# Minibinder variants against molybdenum cofactor guanylyltransferase

The target is molybdenum cofactor guanylyltransferase from Alcanivoracaceae.

Target sequence: MVDYTLIILAGGQGQRMGGADKGLVELDGKPLVAHLLDNLLPRPSRIVISANRNIDRYHAWGDEVVADLREGFCGPLAGLETALAASHGLCLCLPCDLLKPAAEMIEGLLASASSEHICVVHDTLRRQPLCLALYAEHWQGALGDYLDAGKRSAHGWLDQVPVHPVTISTPLQNLNDIEKRIYE

Starting binder sequence: MKLSALEQVAEINRQDALAFAENVLARRAEARAAGRGSAEDDENVRESIIEFFRQVGLDHLYYPFFRRIR

This is the structural model for those sequences.
Amino acid sequence: MVDYTLIILAGGQGQRMGGADKGLVELDGKPLVAHLLDNLLPRPSRIVISANRNIDRYHAWGDEVVADLREGFCGPLAGLETALAASHGLCLCLPCDLLKPAAEMIEGLLASASSEHICVVHDTLRRQPLCLALYAEHWQGALGDYLDAGKRSAHGWLDQVPVHPVTISTPLQNLNDIEKRIYE
Amino acid sequence: MKLSALEQVAEINRQDALAFAENVLARRAEARAAGRGSAEDDENVRESIIEFFRQVGLDHLYYPFFRRIR
Repeated sequence: MVDYTLIILAGGQGQRMGGADKGLVELDGKPLVAHLLDNLLPRPSRIVISANRNIDRYHAWGDEVVADLREGFCGPLAGLETALAASHGLCLCLPCDLLKPAAEMIEGLLASASSEHICVVHDTLRRQPLCLALYAEHWQGALGDYLDAGKRSAHGWLDQVPVHPVTISTPLQNLNDIEKRIYE
Repeated sequence: MKLSALEQVAEINRQDALAFAENVLARRAEARAAGRGSAEDDENVRESIIEFFRQVGLDHLYYPFFRRIR
């Protein structure tokens, strides 16, 4: 077991589907969050799930499940802020609909991790601003200040802090991205 | 009829993207009404909406929100 905390961004604000949310949508009888965790290697030592709904259900997978501290739906950085406050040491942050994280990505994030920068994934298409490695204690304040100023752009935040790109040789795979690529 | 996993995720993503955009625009409008605001803040708002829509595969839907920033 590698000693890192996984932060899963599962937050949402929609009232669709009778209270369903994206991390709990089933593919082949298994929720998307379970697909992510079943395919993730090396396994984290702790799992923190950022979710604003269905908190009781997410406890099946998360050691902690935290809702945004900020009012309203302030986007994924607000979820990251709250999850970092519940975390210690090295964290990896991933969105909940990443069905099969490439081993190359996880290994690259862990290999480049440092308290002096944030690692951010660059796939063959673009910088992926929600696929990160960072030490929780080092960035909580900077992220909080950014959000307090009314800023919400993840790229905008990453442009203001020291970053290290982790380049992977394949595009990230989530449910929408896979289907979209098939039909382009 | 029951929606597929792809259809369910796409609709959840659309609703979340719209809710996020409305929240960000409302907070921007509040800031401008209070005498706070800059071109940099407007660009950050635009970037955040584009990012969210791109992250969920809905790039083609964000242009209407840009008119509301003006």

All structures and binding outcomes here are computed rather than measured.

## The start of helix 1 and the faces of helices 1 and 2

What Leu6→Ile does, basically, is leave predicted binding as it was. Binder Leu6, early in helix 1, rests against target Leu175, Asn176 and Glu179. Isoleucine keeps Leu175 and trades the others for target Ile178 and Ile182, apparently an even exchange. The starting design remains the parent.

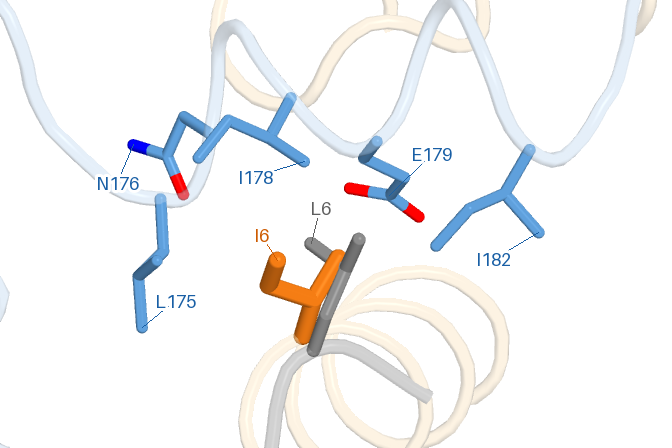
Leu6→Ile near target Leu175, Ile178 and Ile182, with the old side chain gray, the new one orange and target residues blue. The close-ups each come from a single predicted structure, whose polar contacts are dashed; the text follows the consensus of the predictions, so the two can differ.

The complex formed by the target and the Leu6→Trp mutant is likely about as tight as the parent's. The large ring still meets target Leu175 and adds Lys180, while a few hydrogen bonds lapse elsewhere. There seems to be room for bulk here, but no reward for it.

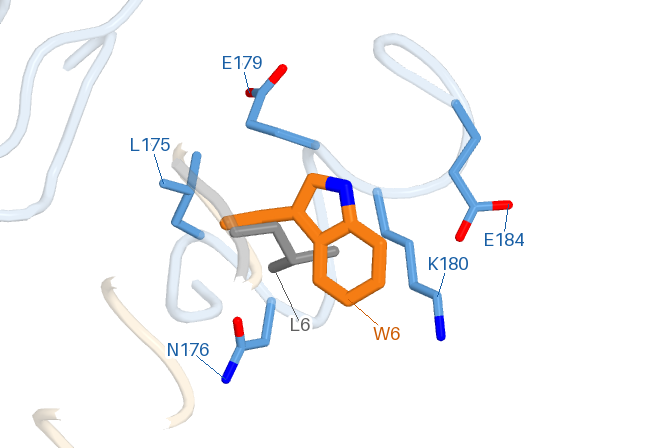
Leu6→Trp beside target Leu175, Glu179 and Lys180.

The binder with Ala5→Val + Asn44→Gln is predicted to match the parent. Valine lies against target Leu27 as alanine does. On helix 2, Asn44 hydrogen-bonds to target Tyr146 and the backbone of Arg152 and Ser153, whereas the longer glutamine only grazes Tyr146 and Lys151. Those bonds appear dispensable, at least alongside Val5.

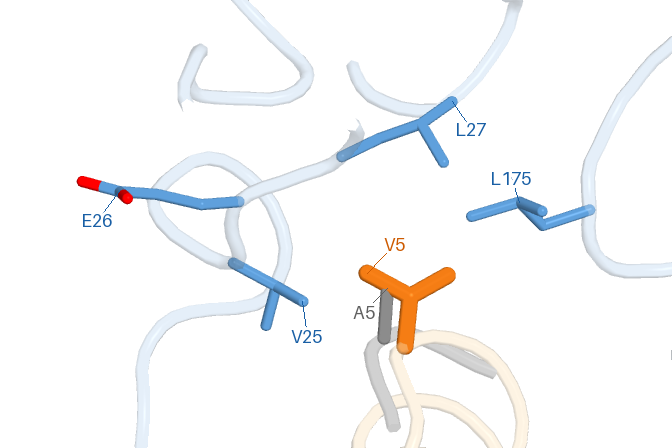
Ala5→Val beside target Val25, Leu27 and Leu175.

With Ala5→Phe + Gln15→Met + Asn23→Trp in place, the target is expected to be engaged far worse than by the parent. The original helix 1 residues touch target Leu27 and skim Gly14 and Phe73, respectively. The mutant cannot be placed reliably on the target. Two new aromatic rings may crowd the interface, but no single replacement can be blamed.

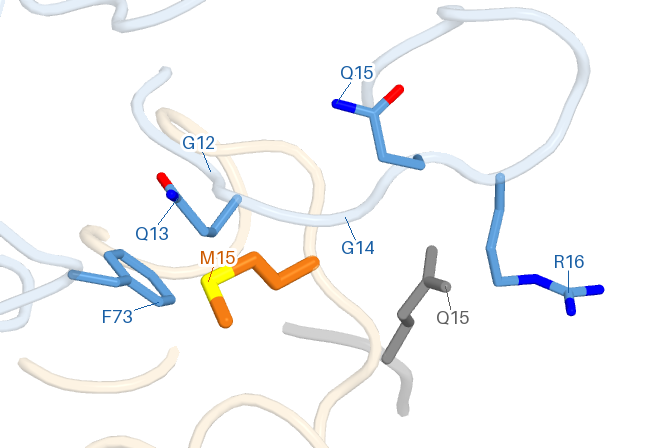
Gln15→Met laid onto the parent's pose, near target Gln13, Gly14 and Phe73.

As a result of Leu6→Val, predicted affinity is neither gained nor lost. The smaller side chain retains target Leu175 and Glu179 and picks up Ile182. Each hydrophobic residue tried at binder position 6 reaches Leu175, which may be why size matters so little.

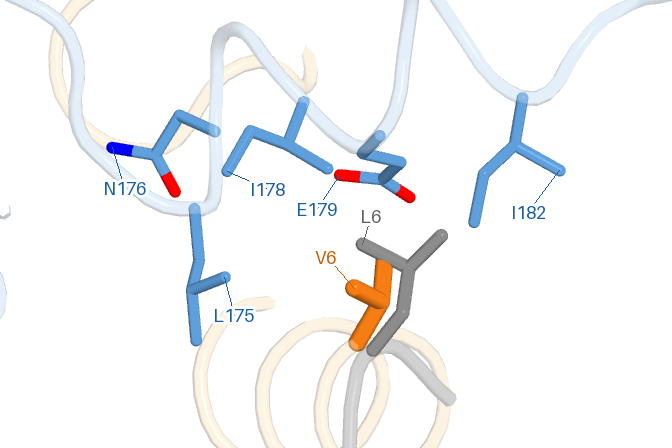
Leu6→Val beside target Leu175, Glu179 and Ile182.

What Glu40→Trp + Glu51→Tyr does is leave modelled binding about unchanged. On helix 2, Trp40 exchanges a salt bridge to target Lys151 for contact with Gly150. Tyr51 gives up hydrogen bonds to target Ser153 and the Ala154 and His155 backbone, and lies across Pro76 and Arg152 through Ala154. The binder shifts, and new packing may offset the lost polar contacts.

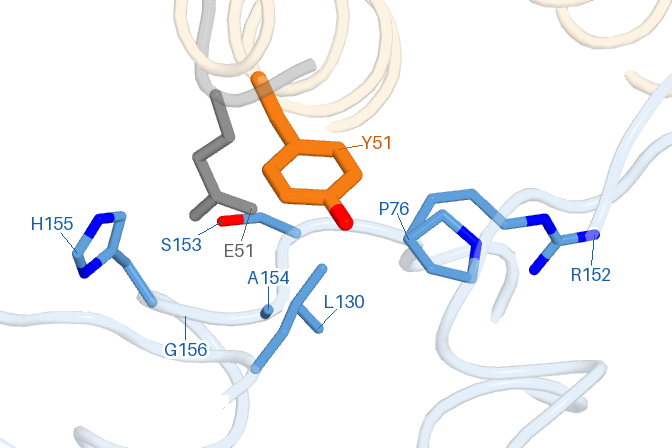
Glu51→Tyr among target Pro76, Ser153, Ala154 and His155.

The complex with the binder bearing Arg14→Gly is likely far looser than with the parent. Binder Arg14 has no lasting target partner, and the mutant's placement is uncertain, so contacts do not explain the drop. A flexible glycine in the middle of helix 1 may destabilize it.

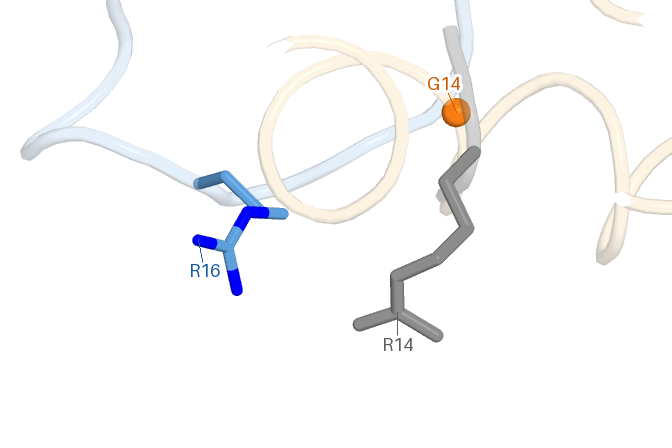
Arg14→Gly laid onto the parent's pose, near target Arg16.

## The ends of the helices

The binder with Leu6→Arg + Gln55→Met is predicted to outbind the parent. Arg6 keeps contact with target Leu175 and adds a salt bridge to Glu179, suiting a patch that is both greasy and acidic. Met55, late in helix 2, meets target Leu130 as glutamine does. The charge pair is a plausible cause, though this mutant does not separate the replacements. Both pass into the new parent.

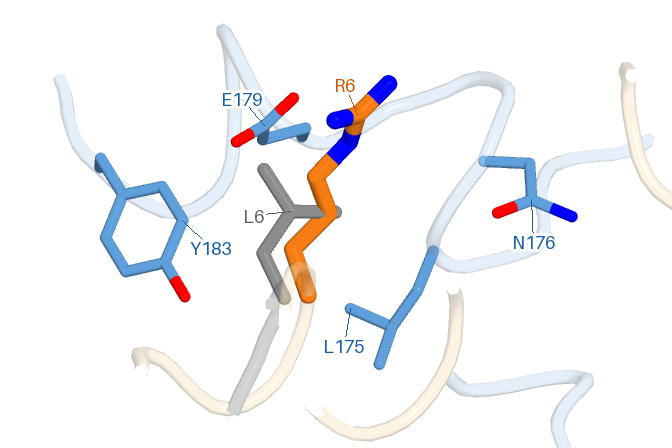
Leu6→Arg beside target Leu175, Asn176 and Glu179.

With Ala31→Arg in place, the target is modelled as better engaged than by the parent. Alanine, late in helix 1, has no regular partner, and arginine just reaches target Gly150. Elsewhere, binder Ser48 gains a hydrogen bond to the backbone of target Arg152, and binder Arg27 no longer sits close to that residue's like charge. The benefit may therefore be indirect. Arg31 is carried forward.

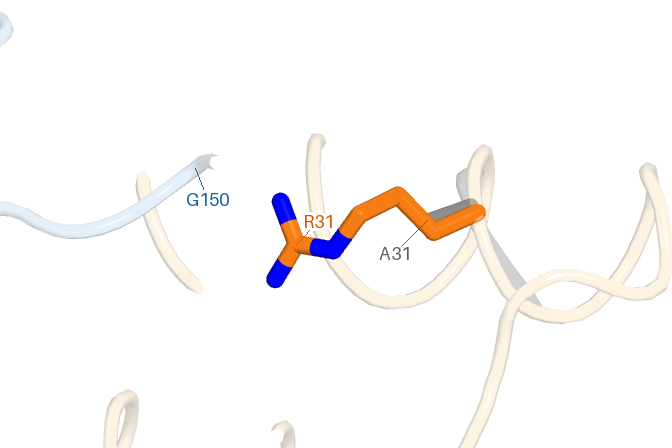
Ala31→Arg near target Gly150.

As a result of Val56→Gln, computed affinity stays about level. In this parent, Val56 at the end of helix 2 makes no persistent target contact, and glutamine only brushes target Lys22, probably too lightly to matter. Valine stays.

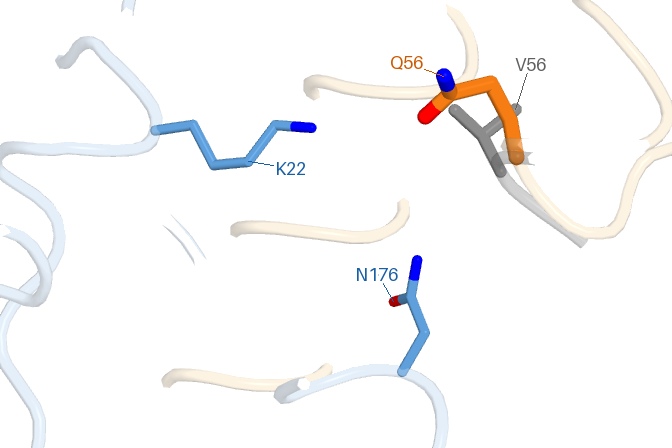
Val56→Gln near target Lys22 and Asn176.

What Gln8→Ile + Arg31→Gly + Phe52→Tyr does is sharply reduce predicted binding. Ile8 keeps target Val25 and adds Met17, and Tyr52 preserves the ring contacts with target Phe73 and Pro76. Gly31 loses touch with target Gly150, and binder Ser48 loses its hydrogen bonds to the target backbone at Arg152 and Ser153. This mutant alone cannot show which replacement is responsible.

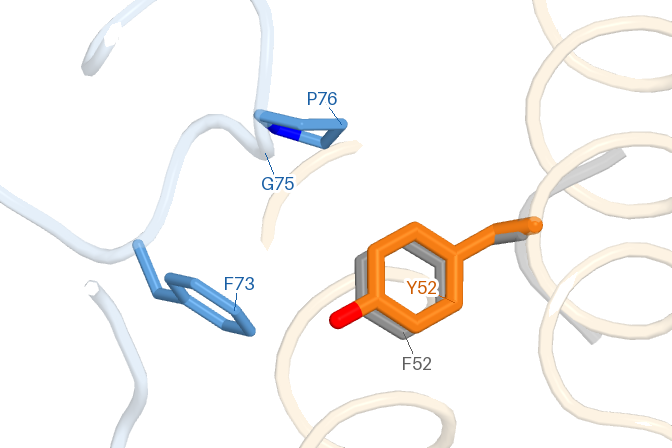
Phe52→Tyr beside target Phe73, Gly75 and Pro76.

The complex with the binder bearing Arg31→Gly alone is likely much looser than with the parent. The light contact with target Gly150 goes, binder Ser48 loses its bond to the target Arg152 backbone, and binder Arg27 again approaches that positive side chain. This replacement could account for the preceding loss. Alanine and glycine both leave the two arginines close, and glycine may also weaken the helix.

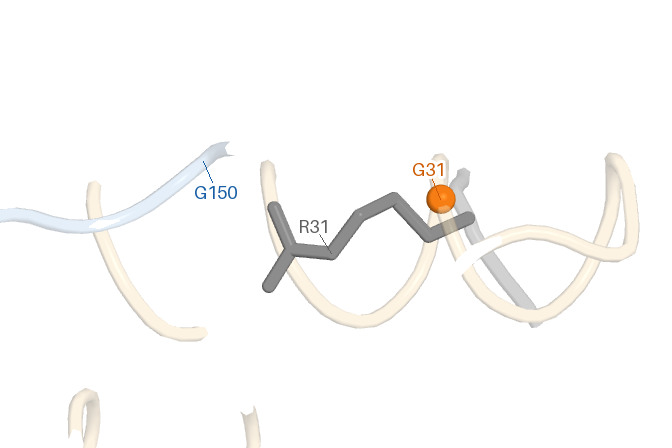
Arg31→Gly near target Gly150.

## Helix 2 and its neighbouring helices

The binder with Met55→Gln + Phe66→Leu is expected to match the parent. Restoring glutamine exchanges packing against target Leu130 for glancing contact with Gln128 and Pro129. Binder position 66, in helix 3, stays out of the interface with either side chain. Methionine seems unnecessary, which points to Arg6 as the likelier source of their joint gain.

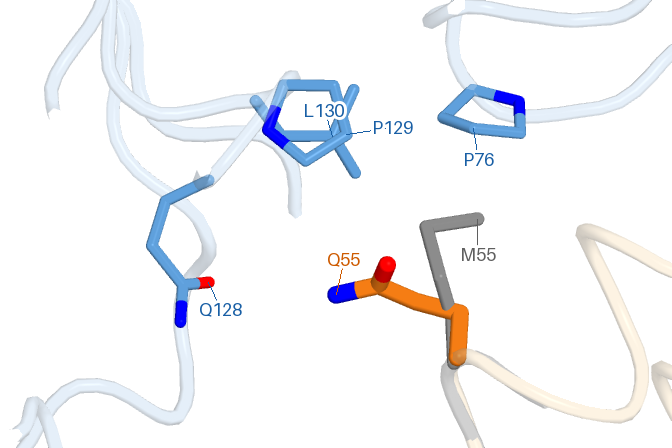
Met55→Gln near target Gln128, Pro129 and Leu130.

With Ala10→Glu + Arg31→Gln + Ser48→Arg in place, predicted engagement of the target is far poorer than the parent's. No dependable bound arrangement emerges. Binder Ala10 has no regular target partner, but the small Ser48 bonds to the target backbone at Arg152 and Ser153, where arginine could bring crowding and repulsion. Arg31 is lost too, so the cause remains unresolved.

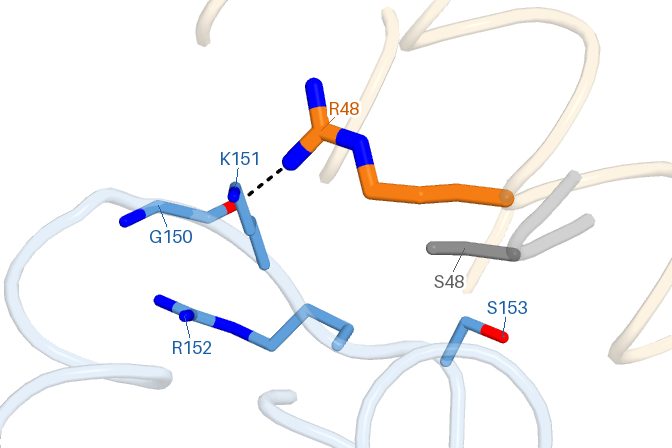
Ser48→Arg near target Lys151, Arg152 and Ser153.

As a result of Met55→Gln + Tyr63→Glu, modelled affinity is neither gained nor lost. Gln55 only skims target Pro129 and Leu130, and neither residue at binder position 63, in helix 3, holds a target contact. Close packing against Leu130 again looks optional, and the parent is unchanged.

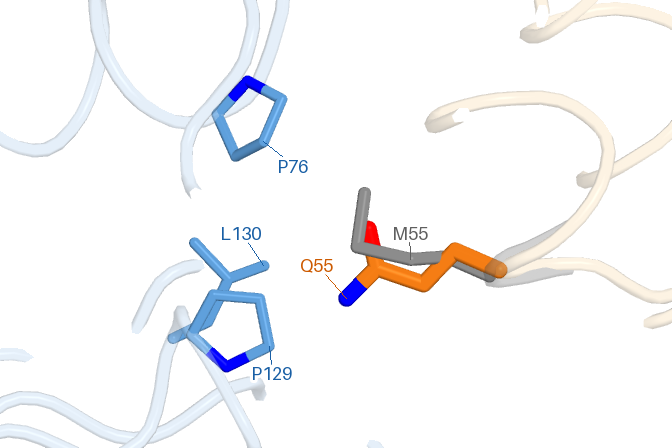
Met55→Gln near target Pro76, Pro129 and Leu130.

## Along the binding face of helix 1

What Ala5→Gly + Arg6→Lys + Ile12→Lys does is greatly weaken predicted binding. In the parent, Ala5 touches target Leu27 and Leu175, Arg6 meets target Leu175 and Glu179, and Ile12 covers target Ala20, Asp21 and Lys22. The mutant has no reliable placement. Glycine may fray the helix and Lys12 may repel target Lys22, but the effects cannot be separated.

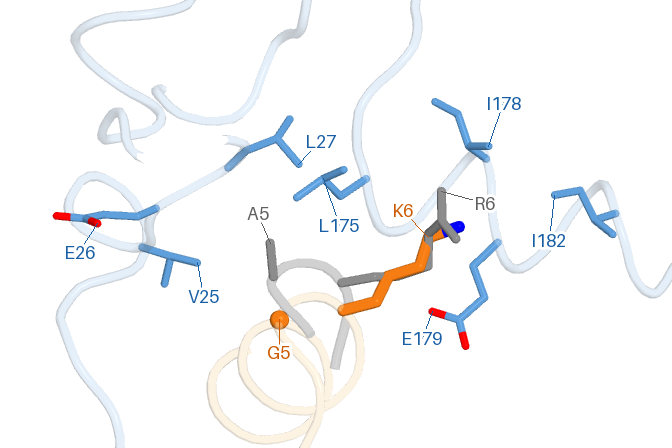
Ala5→Gly + Arg6→Lys laid onto the parent's pose, near target Leu27, Leu175 and Glu179.

The complex with the binder bearing Phe20→His is likely looser than with the parent. Binder Phe20 spans the target loop at Phe73, Cys74 and Gly75 and reaches Arg152. Histidine keeps only Phe73 and Cys74, suggesting that a smaller, more polar ring covers this surface less well. Phenylalanine stays.

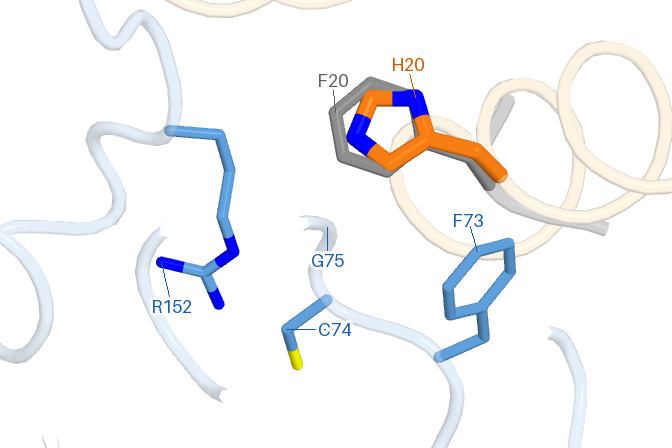
Phe20→His beside target Phe73, Cys74, Gly75 and Arg152.

The binder with Arg27→Glu + Met55→Gln + Phe66→Leu is predicted to outbind the parent. Arg27 has no stable partner in the parent, whereas Glu27 forms a salt bridge with target Arg152. Binder Val24 also meets Arg152, while binder Ala19 and Asn23 engage target Phe73. Gln55 grazes target Pro129 and Leu130, and Leu66 stays out of contact. Those two replacements are neutral as a pair on the same parent, so the charge reversal probably supplies the gain. All three are kept.

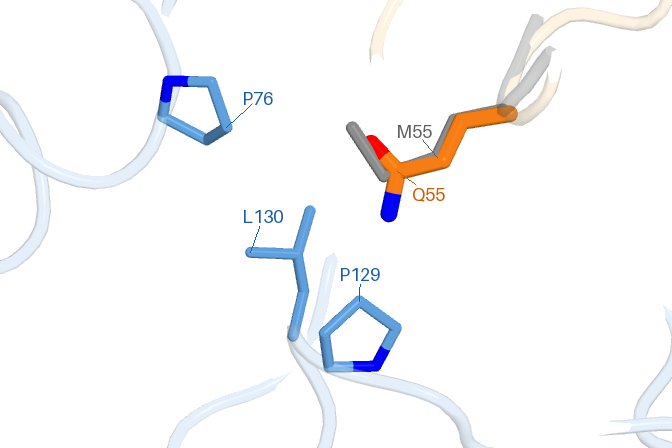
Met55→Gln beside target Pro76, Pro129 and Leu130.

## The whole interface

This last mutant is the best design overall, with a confidently modelled interface and far better predicted binding than the start. Its net changes are Leu6→Arg + Arg27→Glu + Ala31→Arg + Phe66→Leu.

Final binder sequence: MKLSAREQVAEINRQDALAFAENVLAERAERRAAGRGSAEDDENVRESIIEFFRQVGLDHLYYPFLRRIR

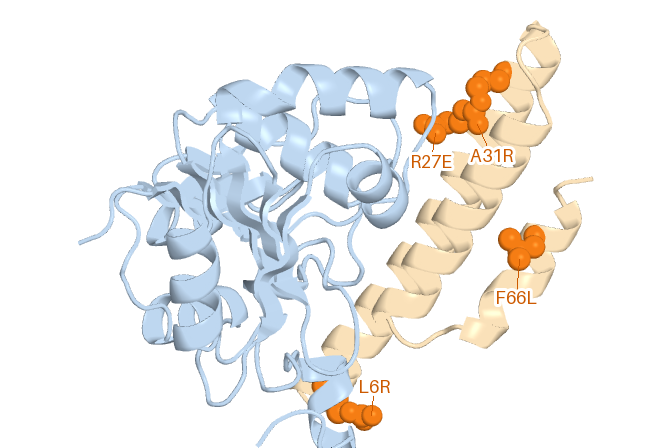
The final complex, with the target pale blue, the binder pale orange and side chains that differ from the start as orange spheres.

The predictions favor an aromatic centre flanked by complementary charges. Binder Phe20 and Phe52 cover the target from Phe73 to Pro76, and position 20 prefers phenylalanine to histidine. Target Arg152 is best met by an acidic residue at binder position 27. Arginine is favored at binder position 31 despite little direct contact, although that comparison is made only with Arg27 present. Binder position 6 accepts varied hydrophobic residues but probably prefers arginine near target Glu179, even though their salt bridge does not persist in the final model.

The favored design also keeps hydrophobic Val9 and Ile12 against target Lys22, with binder Asn13 hydrogen-bonding to it. The small binder Ser48 and the acidic Glu51 bond to the target backbone from Arg152 to His155. Binder positions 40, 44, 51, 55, 56, 63 and 66 tolerate the replacements tried.

The predictions argue against glycine at binder positions 14 and 31, where helix 1 may need support even with little target contact. Less certainly, because the evidence comes from combined replacements, they also disfavor large rings at binder positions 5 and 23, and positive charges at 12 and 48, which face target Lys22 and Arg152.